The target was a response regulator receiver domain-containing protein from Algoriphagus.

Target sequence: MKTYTFLLIEDNEGDVLLMSEALEESGIPFRLIGLQTGQEAIDKINQFDQSELPDLVILDINLPVKNGFEVMREIRNNPKTAALPVMILSTSSNQEDRRKAGQFQPKLFYTKPSDFGEFPALVEAIVSILPKELEK

Starting minibinder sequence: MRVIQGPNQIGRVESPDGEYVVFLIRDPDDPERPWRAEIFRWDPERDRYVKIESRLFDAATLAEAKREARRWIERQ

Here is the predicted structure of the unmutated complex.
Amino acid sequence: MKTYTFLLIEDNEGDVLLMSEALEESGIPFRLIGLQTGQEAIDKINQFDQSELPDLVILDINLPVKNGFEVMREIRNNPKTAALPVMILSTSSNQEDRRKAGQFQPKLFYTKPSDFGEFPALVEAIVSILPKELEK
Amino acid sequence: MRVIQGPNQIGRVESPDGEYVVFLIRDPDDPERPWRAEIFRWDPERDRYVKIESRLFDAATLAEAKREARRWIERQ
């Protein structure tokens, strides 16, 4: 069974832990790398070895200091990471943020749940967009 | 930077009213009490949960740690 590596860019420690716990409950083998600032994310993007790329970037668009669109731009501009699948989380589903996000071709734009009971659905959405291996 | 690699690394208990969430995280550096509690409270001004406490529970298993988290919640 493949262990999926996630790079989660999220300033709220509680949301990082909530995502981790939801992945734990889903039963998929996972490794989650949580970064709390856009600058950490940009630094990590610029330091990736090709063999260390995550399977999915999960990016909260509402980051302090360096906003998530700046992080998206860095991902798409770096040849090593330009093709990485990205899921965007947003605290709102306003049309302007969806339009801006769409310019970077995310796999999914998802409104961040306000209720803990809704995180299993978020994890199901994540699983639905993972690179699939042949399974029985 | 935080790295969590499942399974069996994290659990969660929440208060019935949604005021508190307790995460139970395996602490690899403490083999005698391997579960650390990260305790969050809903902050309506920030519209998010904020961490209010980090502590060890006297618990050897995740199930025991979850029971301690529920007791902590009841005392609030």
């Amino acid at each position: 069974m493949k262990t999926y590596t996630f790079l989660l860019i999220e300033d709220n420690e509680g949301d990082v832990l909530l995502m981790s716990e939801a992945l734990e409950e889903s039963g998929i083998p996972f490794r989650l790398i949580g970064l709390q600032t856009g600058q950490e994310a940009i630094d990590k993007i610029n330091q990736f070895d090709q063999s260390e790329l995550p399977d999915l970037v999960i990016l909260d668009i509402n980051l302090p200091v360096k906003n998530g669109f700046e992080v998206m731009r860095e991902i798409r501009n770096n040849p090593k990471t330009a093709a990485l699948p990205v899921m965007i989380l947003s605290t709102s589903s306003n049309q302007e943020d969806r339009r801006k996000a769409g310019q970077f071709q995310p796999k999914l734009f998802y409104t961040k749940p306000s209720d803990f009971g809704e995180f299993p659905a978020l994890v199901e959405a994540i699983v639905s967009i993972l690179p699939k291996e042949l399974e029985k | 930077m935080r790295v969590i690699q499942g399974p069996n690394q994290i659990g969660r208990v929440e208060s019935p009213d949604g005021e508190y969430v307790v995460f139970l995280i395996r602490d690899p550096d403490d083999p005698e009490r391997p579960w650390r509690a990260e305790i969050f409270r809903w902050d309506p001004e920030r519209d998010r949960y904020v961490k209010i406490e980090s502590r060890l529970f006297d618990a050897a298993t995740l199930a025991e740690a979850k029971r301690e988290a529920r007791r902590w919640i009841e005392r609030q």

All structures and binding effects described here were computed predictions, and none was measured in a laboratory.

The first mutant carried I4G, and computed binding fell sharply from that of the starting design. I4, in the binder's first strand, had rested against target S20 and F30 while its backbone hydrogen-bonded to that of target L32. With glycine there, the binder could not be placed reliably on the target. Glycine offers no side chain for packing and makes a strand more flexible, so it may have undermined both interactions. The starting sequence remained the working design.

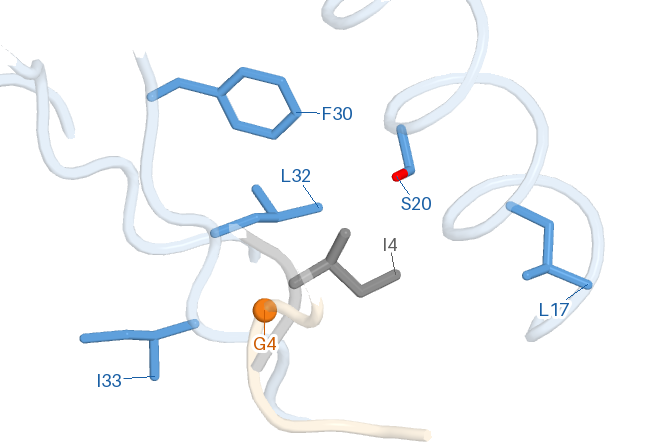
I4G is shown near target S20, F30 and L32, with the old side chain in gray, the new residue in orange and target residues in blue. Each close-up shows one of several predicted models, with close polar atoms joined by dashes; the text counts only contacts that most of the models share.

Q9N, in the binder loop between the first two strands, was predicted to be strongly beneficial. Glutamine had only grazed target E24, and asparagine, the same amide on a shorter stem, did likewise. Elsewhere, binder R2 and I10 stopped packing against target L17. These contacts did not explain the gain, although asparagine often suits tight turns and may have favored a useful loop shape. Q9N entered the working design.

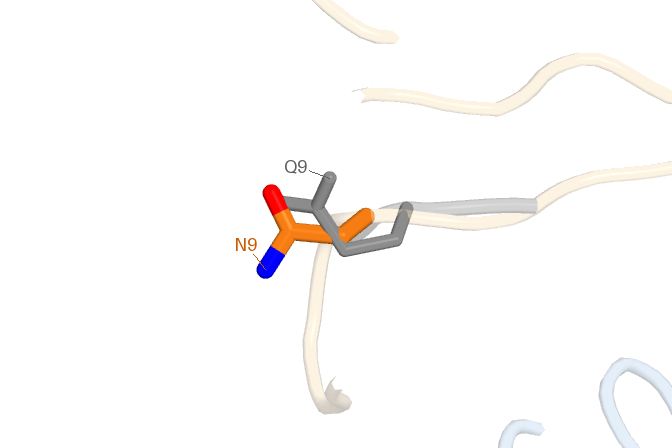
Q9N is shown with no target residue close enough to be drawn.

Computed binding went down steeply with F23V, in the binder's third strand. The phenylalanine ring had covered L17 and L18, a hydrophobic pair on a target helix, and the mutant had no dependable binding pose. In this background, valine was probably too short to fill the space left by the ring. The mutation was set aside.

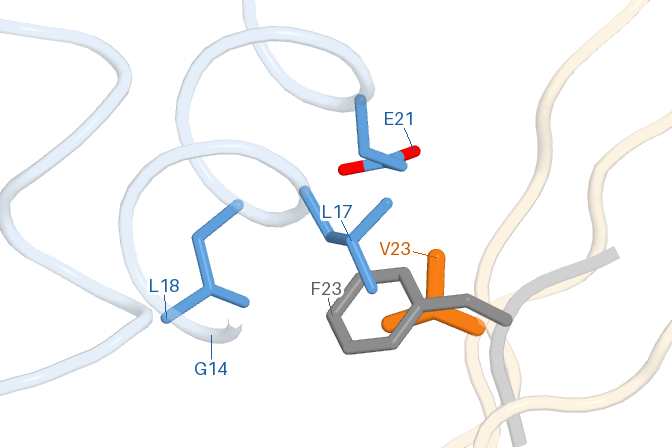
F23V is shown with target G14, L17, L18 and E21.

The next mutant, Y49A in the binder's fifth strand, was predicted to be deleterious. Y49 had leaned against target F116, whereas alanine made no consistent contact with the target. Losing an aromatic pairing with nothing to replace it was the likely cost, and the working design was left as it was.

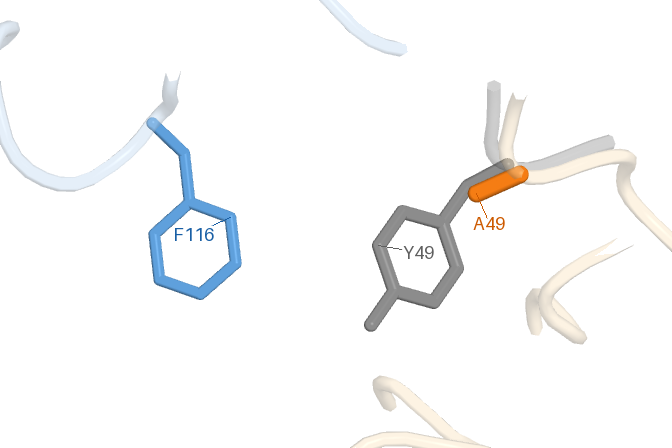
Y49A is shown beside target F116.

F23V, F40Y, Y49A and V50A were then made together, and computed binding went up. Binder V23 kept contact with target L18 but not L17. In the fourth strand, Y40 retained the old ring's packing against target G14 and L17 and also reached F116. Binder A49 gave up target F116, sat against G14 and hydrogen-bonded through its backbone to target N12 and D15. Position 50 made no lasting contact before or after.

The changes spread further. Binder R12 gained a hydrogen bond to the backbone of target F116, and binder W42 gained packing against target P113 and a hydrogen bond to the backbone of S114. Binder P7 and K51 lost their packing against target P29 and E13, respectively. Since F23V and Y49A had each been deleterious alone, the combination may have let the sheet settle differently, in a way that accommodated smaller side chains. No single mutation could be credited, and all four joined the working design.

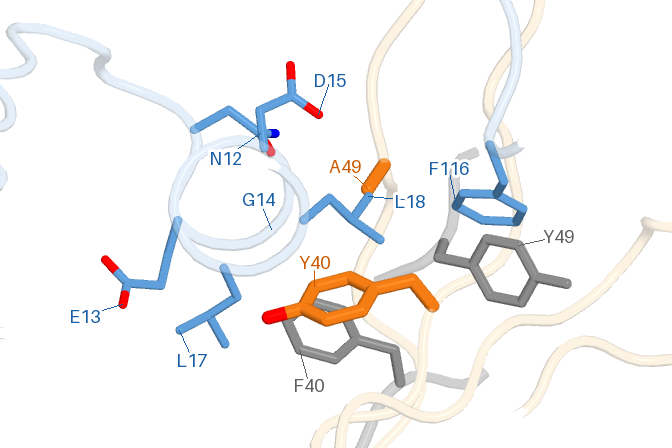
F40Y and Y49A are shown among target residues including N12, G14, D15, L17 and F116.

A mutant combining V3I, R12V, V23S and R41Q was predicted to be strongly deleterious. Binder V3 had packed against target R31, and binder V23 against target L18, while binder R41 had only brushed target F116. Binder R12 had formed a salt bridge with target E21 as well as its bond to the F116 backbone. The mutant yielded no trustworthy pose. Removing that charge and putting a polar serine beside a leucine were both plausible causes, but the four effects could not be separated. None of the mutations was kept.

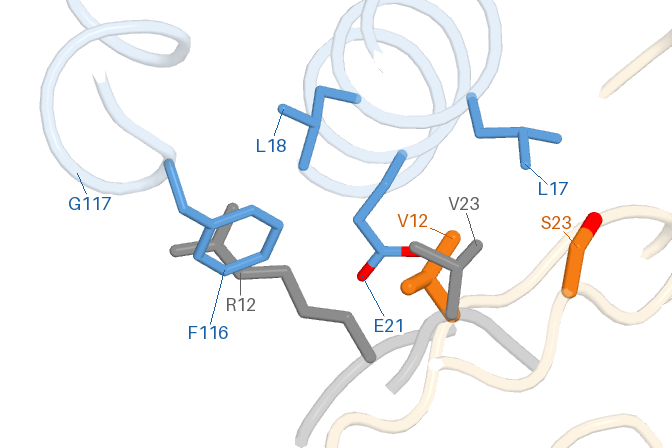
R12V and V23S are shown with target L17, L18, E21, F116 and G117.

With Q5W, in the binder's first strand, computed binding dropped heavily. Q5 had made only glancing contact with target F30 and R31, and tryptophan found no stable partner. Binder M1 lost its packing against target I33 and L35, and binder R2 lost its salt bridge to target E13. Meanwhile, binder E19 gained packing and a hydrogen bond with target F116 but came near the like charge of target D115. The bulky ring seemed to have shifted the binder at the expense of its N-terminal contacts, and Q5 was retained.

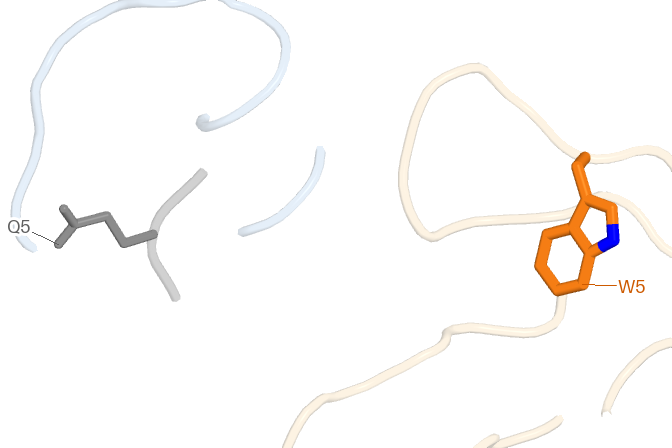
Q5W is shown with the old binder laid onto the new pose and no target residue near enough to be drawn.

R2K, in the same strand, lowered computed binding. Lysine preserved both the salt bridge to target E13 and the backbone pairing with target G34, and the only contact lost was between binder I4 and target F30. Arginine's broader charged group may have held the strand in a better position, but the contacts at position 2 itself did not show why. The working design kept R2.

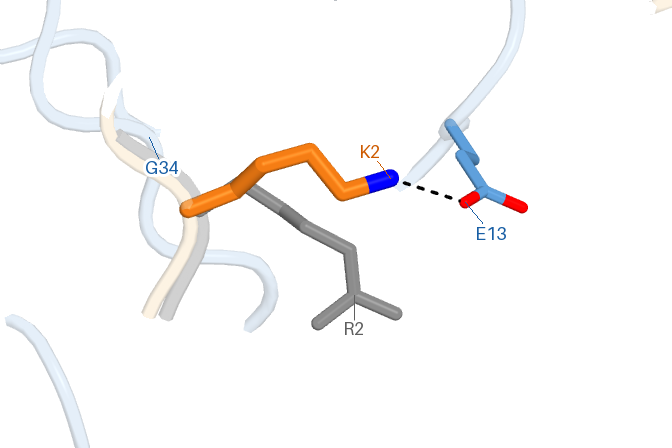
R2K is shown with target E13 and G34.

I4A, G6H, G11K and W42L together caused a large fall in computed binding. Binder I4 and G6 had paired their backbones with target L32 and F30, with the I4 side chain against target S20 and F30. Binder G11 had scarcely reached target E21, while binder W42 had spread across target P113, S114, D115, F116 and F119. No reliable complex emerged for the mutant. It shrank hydrophobic side chains in separate parts of the interface and added bulk at two glycines, so the blame could not be assigned. The set was discarded.

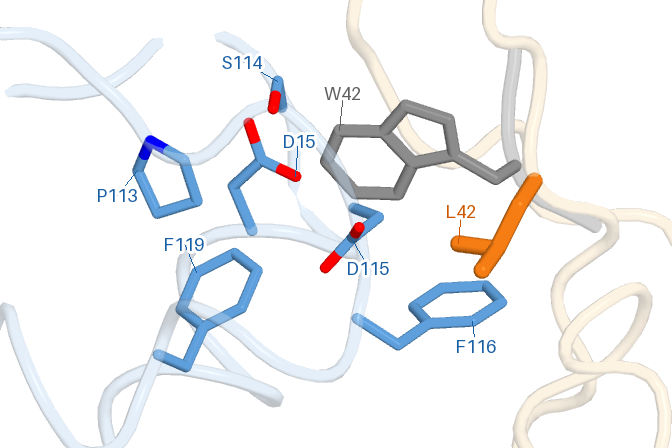
W42L is shown with target D15, P113, S114, D115, F116 and F119, with the mutant laid onto the earlier design's pose.

W42L on its own was predicted to be highly deleterious. Of the target patch from P113 to F119 that this fourth-strand tryptophan had covered, leucine reached only F116, and it had no side-chain donor for the hydrogen bond to the S114 backbone. Binder V23 also lost target L18, binder Y40 lost target F116, and binder R48 lost its salt bridge to target E10. New packing of binder P7 against target P29 and binder A49 against target F116 did not compensate. The broad indole ring appeared to anchor this side of the interface, and W42 stayed.

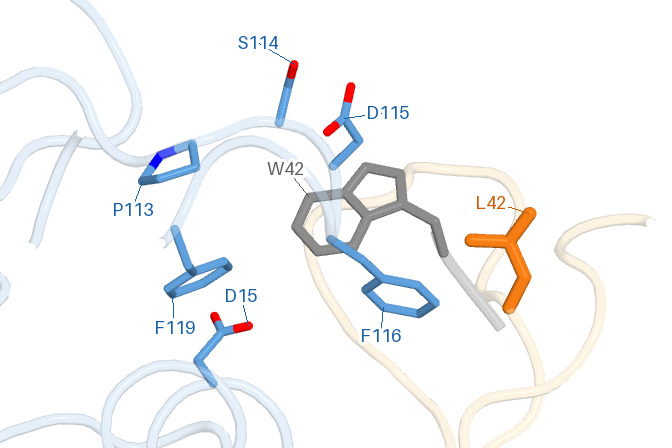
W42L is shown against target D15, P113, S114, D115, F116 and F119.

The binder loop mutation E19K was predicted to be neutral. Glutamate and lysine each just skimmed target F116, which suggested that charge mattered little at this peripheral position. The mutation was not carried forward.

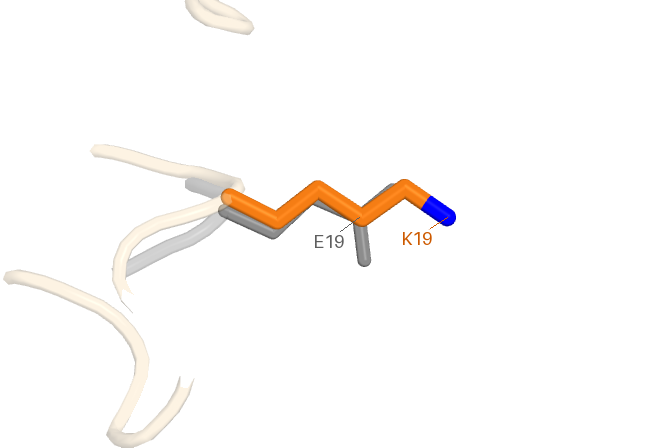
E19K is shown without target residues, as none lay close enough to be drawn.

Computed binding went down with I10T, in the binder's second strand. Isoleucine had lain along the target helix against S20, E21 and E24, but threonine held only E21, and binder I4 also lost target F30. Even polar helix residues offer carbon atoms to pack against, and the larger, nonpolar isoleucine probably covered them better. I10 remained in the working design.

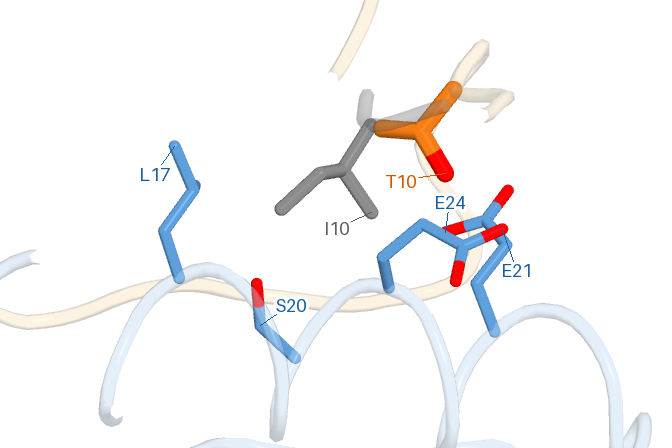
I10T is shown with target L17, S20, E21 and E24.

E38D, in the binder's fourth strand, was predicted to be beneficial. Glutamate had packed against target L17, whereas the shorter aspartate left that contact and sat near the like charge of target E13. Binder I10 and V23 now both reached target L17, and binder R36 formed a salt bridge with target E13. Withdrawing an acidic side chain from the leucine may have let hydrophobic neighbors close around it, outweighing any repulsion. E38D was added to the working design.

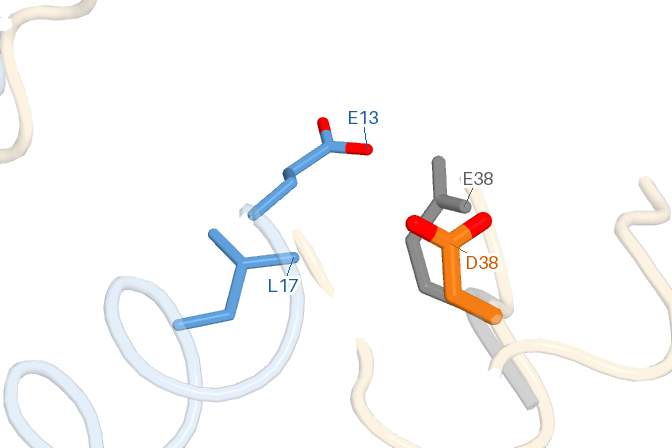
E38D is shown with target E13 and L17.

R41A, also in the fourth strand, left computed binding essentially unchanged. Both arginine and alanine made only marginal contact with target F116. Side chains alternate faces along a strand, so this one probably pointed away from the surface used by binder Y40 and W42. The working design kept R41.

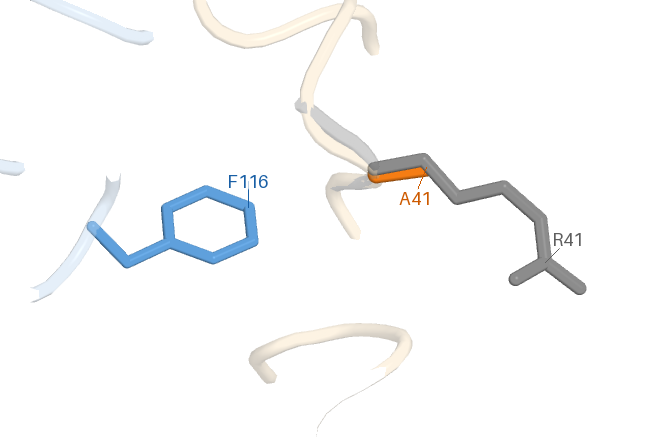
R41A is shown near target F116.

The third-strand mutation I25Y was predicted to be neutral. Tyrosine packed against target L17 as isoleucine had, although the salt bridge between binder R36 and target E13 disappeared. The position evidently tolerated a ring, and the result cautioned against attributing the E38D gain to that bridge alone. I25Y was not adopted.

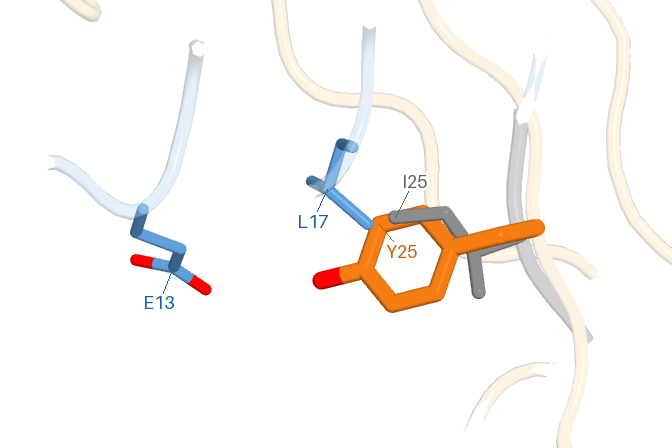
I25Y is shown with target E13 and L17.

V3R, in the binder's first strand, sent computed binding sharply down. Valine had rested against target R31, and with arginine the binder had no credible placement. A long, positive side chain beside a target arginine would be expected to repel it, and the loss of valine's preference for strands may have added to the cost. The mutation was dropped.

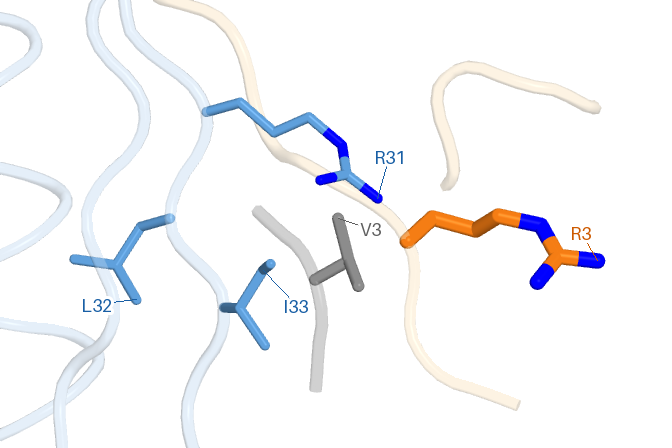
V3R is shown with target R31, L32 and I33, with the mutant laid onto the earlier design's pose.

The best design overall carried Q9N, F23V, E38D, F40Y, Y49A and V50A. Its computed binding was far above that of the starting design, and its interface was predicted with confidence.

Final sequence: MRVIQGPNNIGRVESPDGEYVVVLIRDPDDPERPWRADIYRWDPERDRAAKIESRLFDAATLAEAKREARRWIERQ

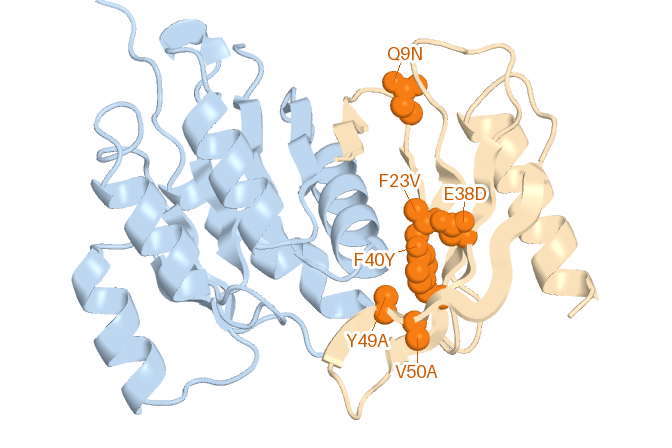
The whole final complex is shown with the target in pale blue, the binder in pale orange and the side chains that differ from the start as orange spheres.

Taken together, the predictions favored a binder that paired its N-terminal backbone with target F30, L32 and G34. Along that edge they preferred arginine to lysine at binder position 2, facing target E13, along with valine at 3 against target R31 and isoleucine at 4 against target S20 and F30. Arginine at 3, glycine at 4 and tryptophan at 5 were the clearest things to avoid there. In the following loop, asparagine at 9 was much preferred to glutamine despite hardly meeting the target.

Over the target helix, the predictions favored hydrophobic cover for L17 and L18 from binder positions 10, 23 and 25. Isoleucine did better than threonine at 10, either isoleucine or tyrosine served at 25, and the shorter acid was preferred at 38. Valine at 23 and alanine at 49 were favored only in the combination that included Y40 and A50, and each was deleterious alone. Around this core, binder R2, R12, R36, R48 and K51 met the acidic target residues E10, D11, E13 and E21, although the value of each salt bridge was not isolated.

At the target patch from P113 to F119, the predictions strongly favored tryptophan over leucine at binder position 42, with binder V21 and Y40 also packing against target F116. Binder positions 19 and 41 tolerated the changes tried and looked like the safest places for variation.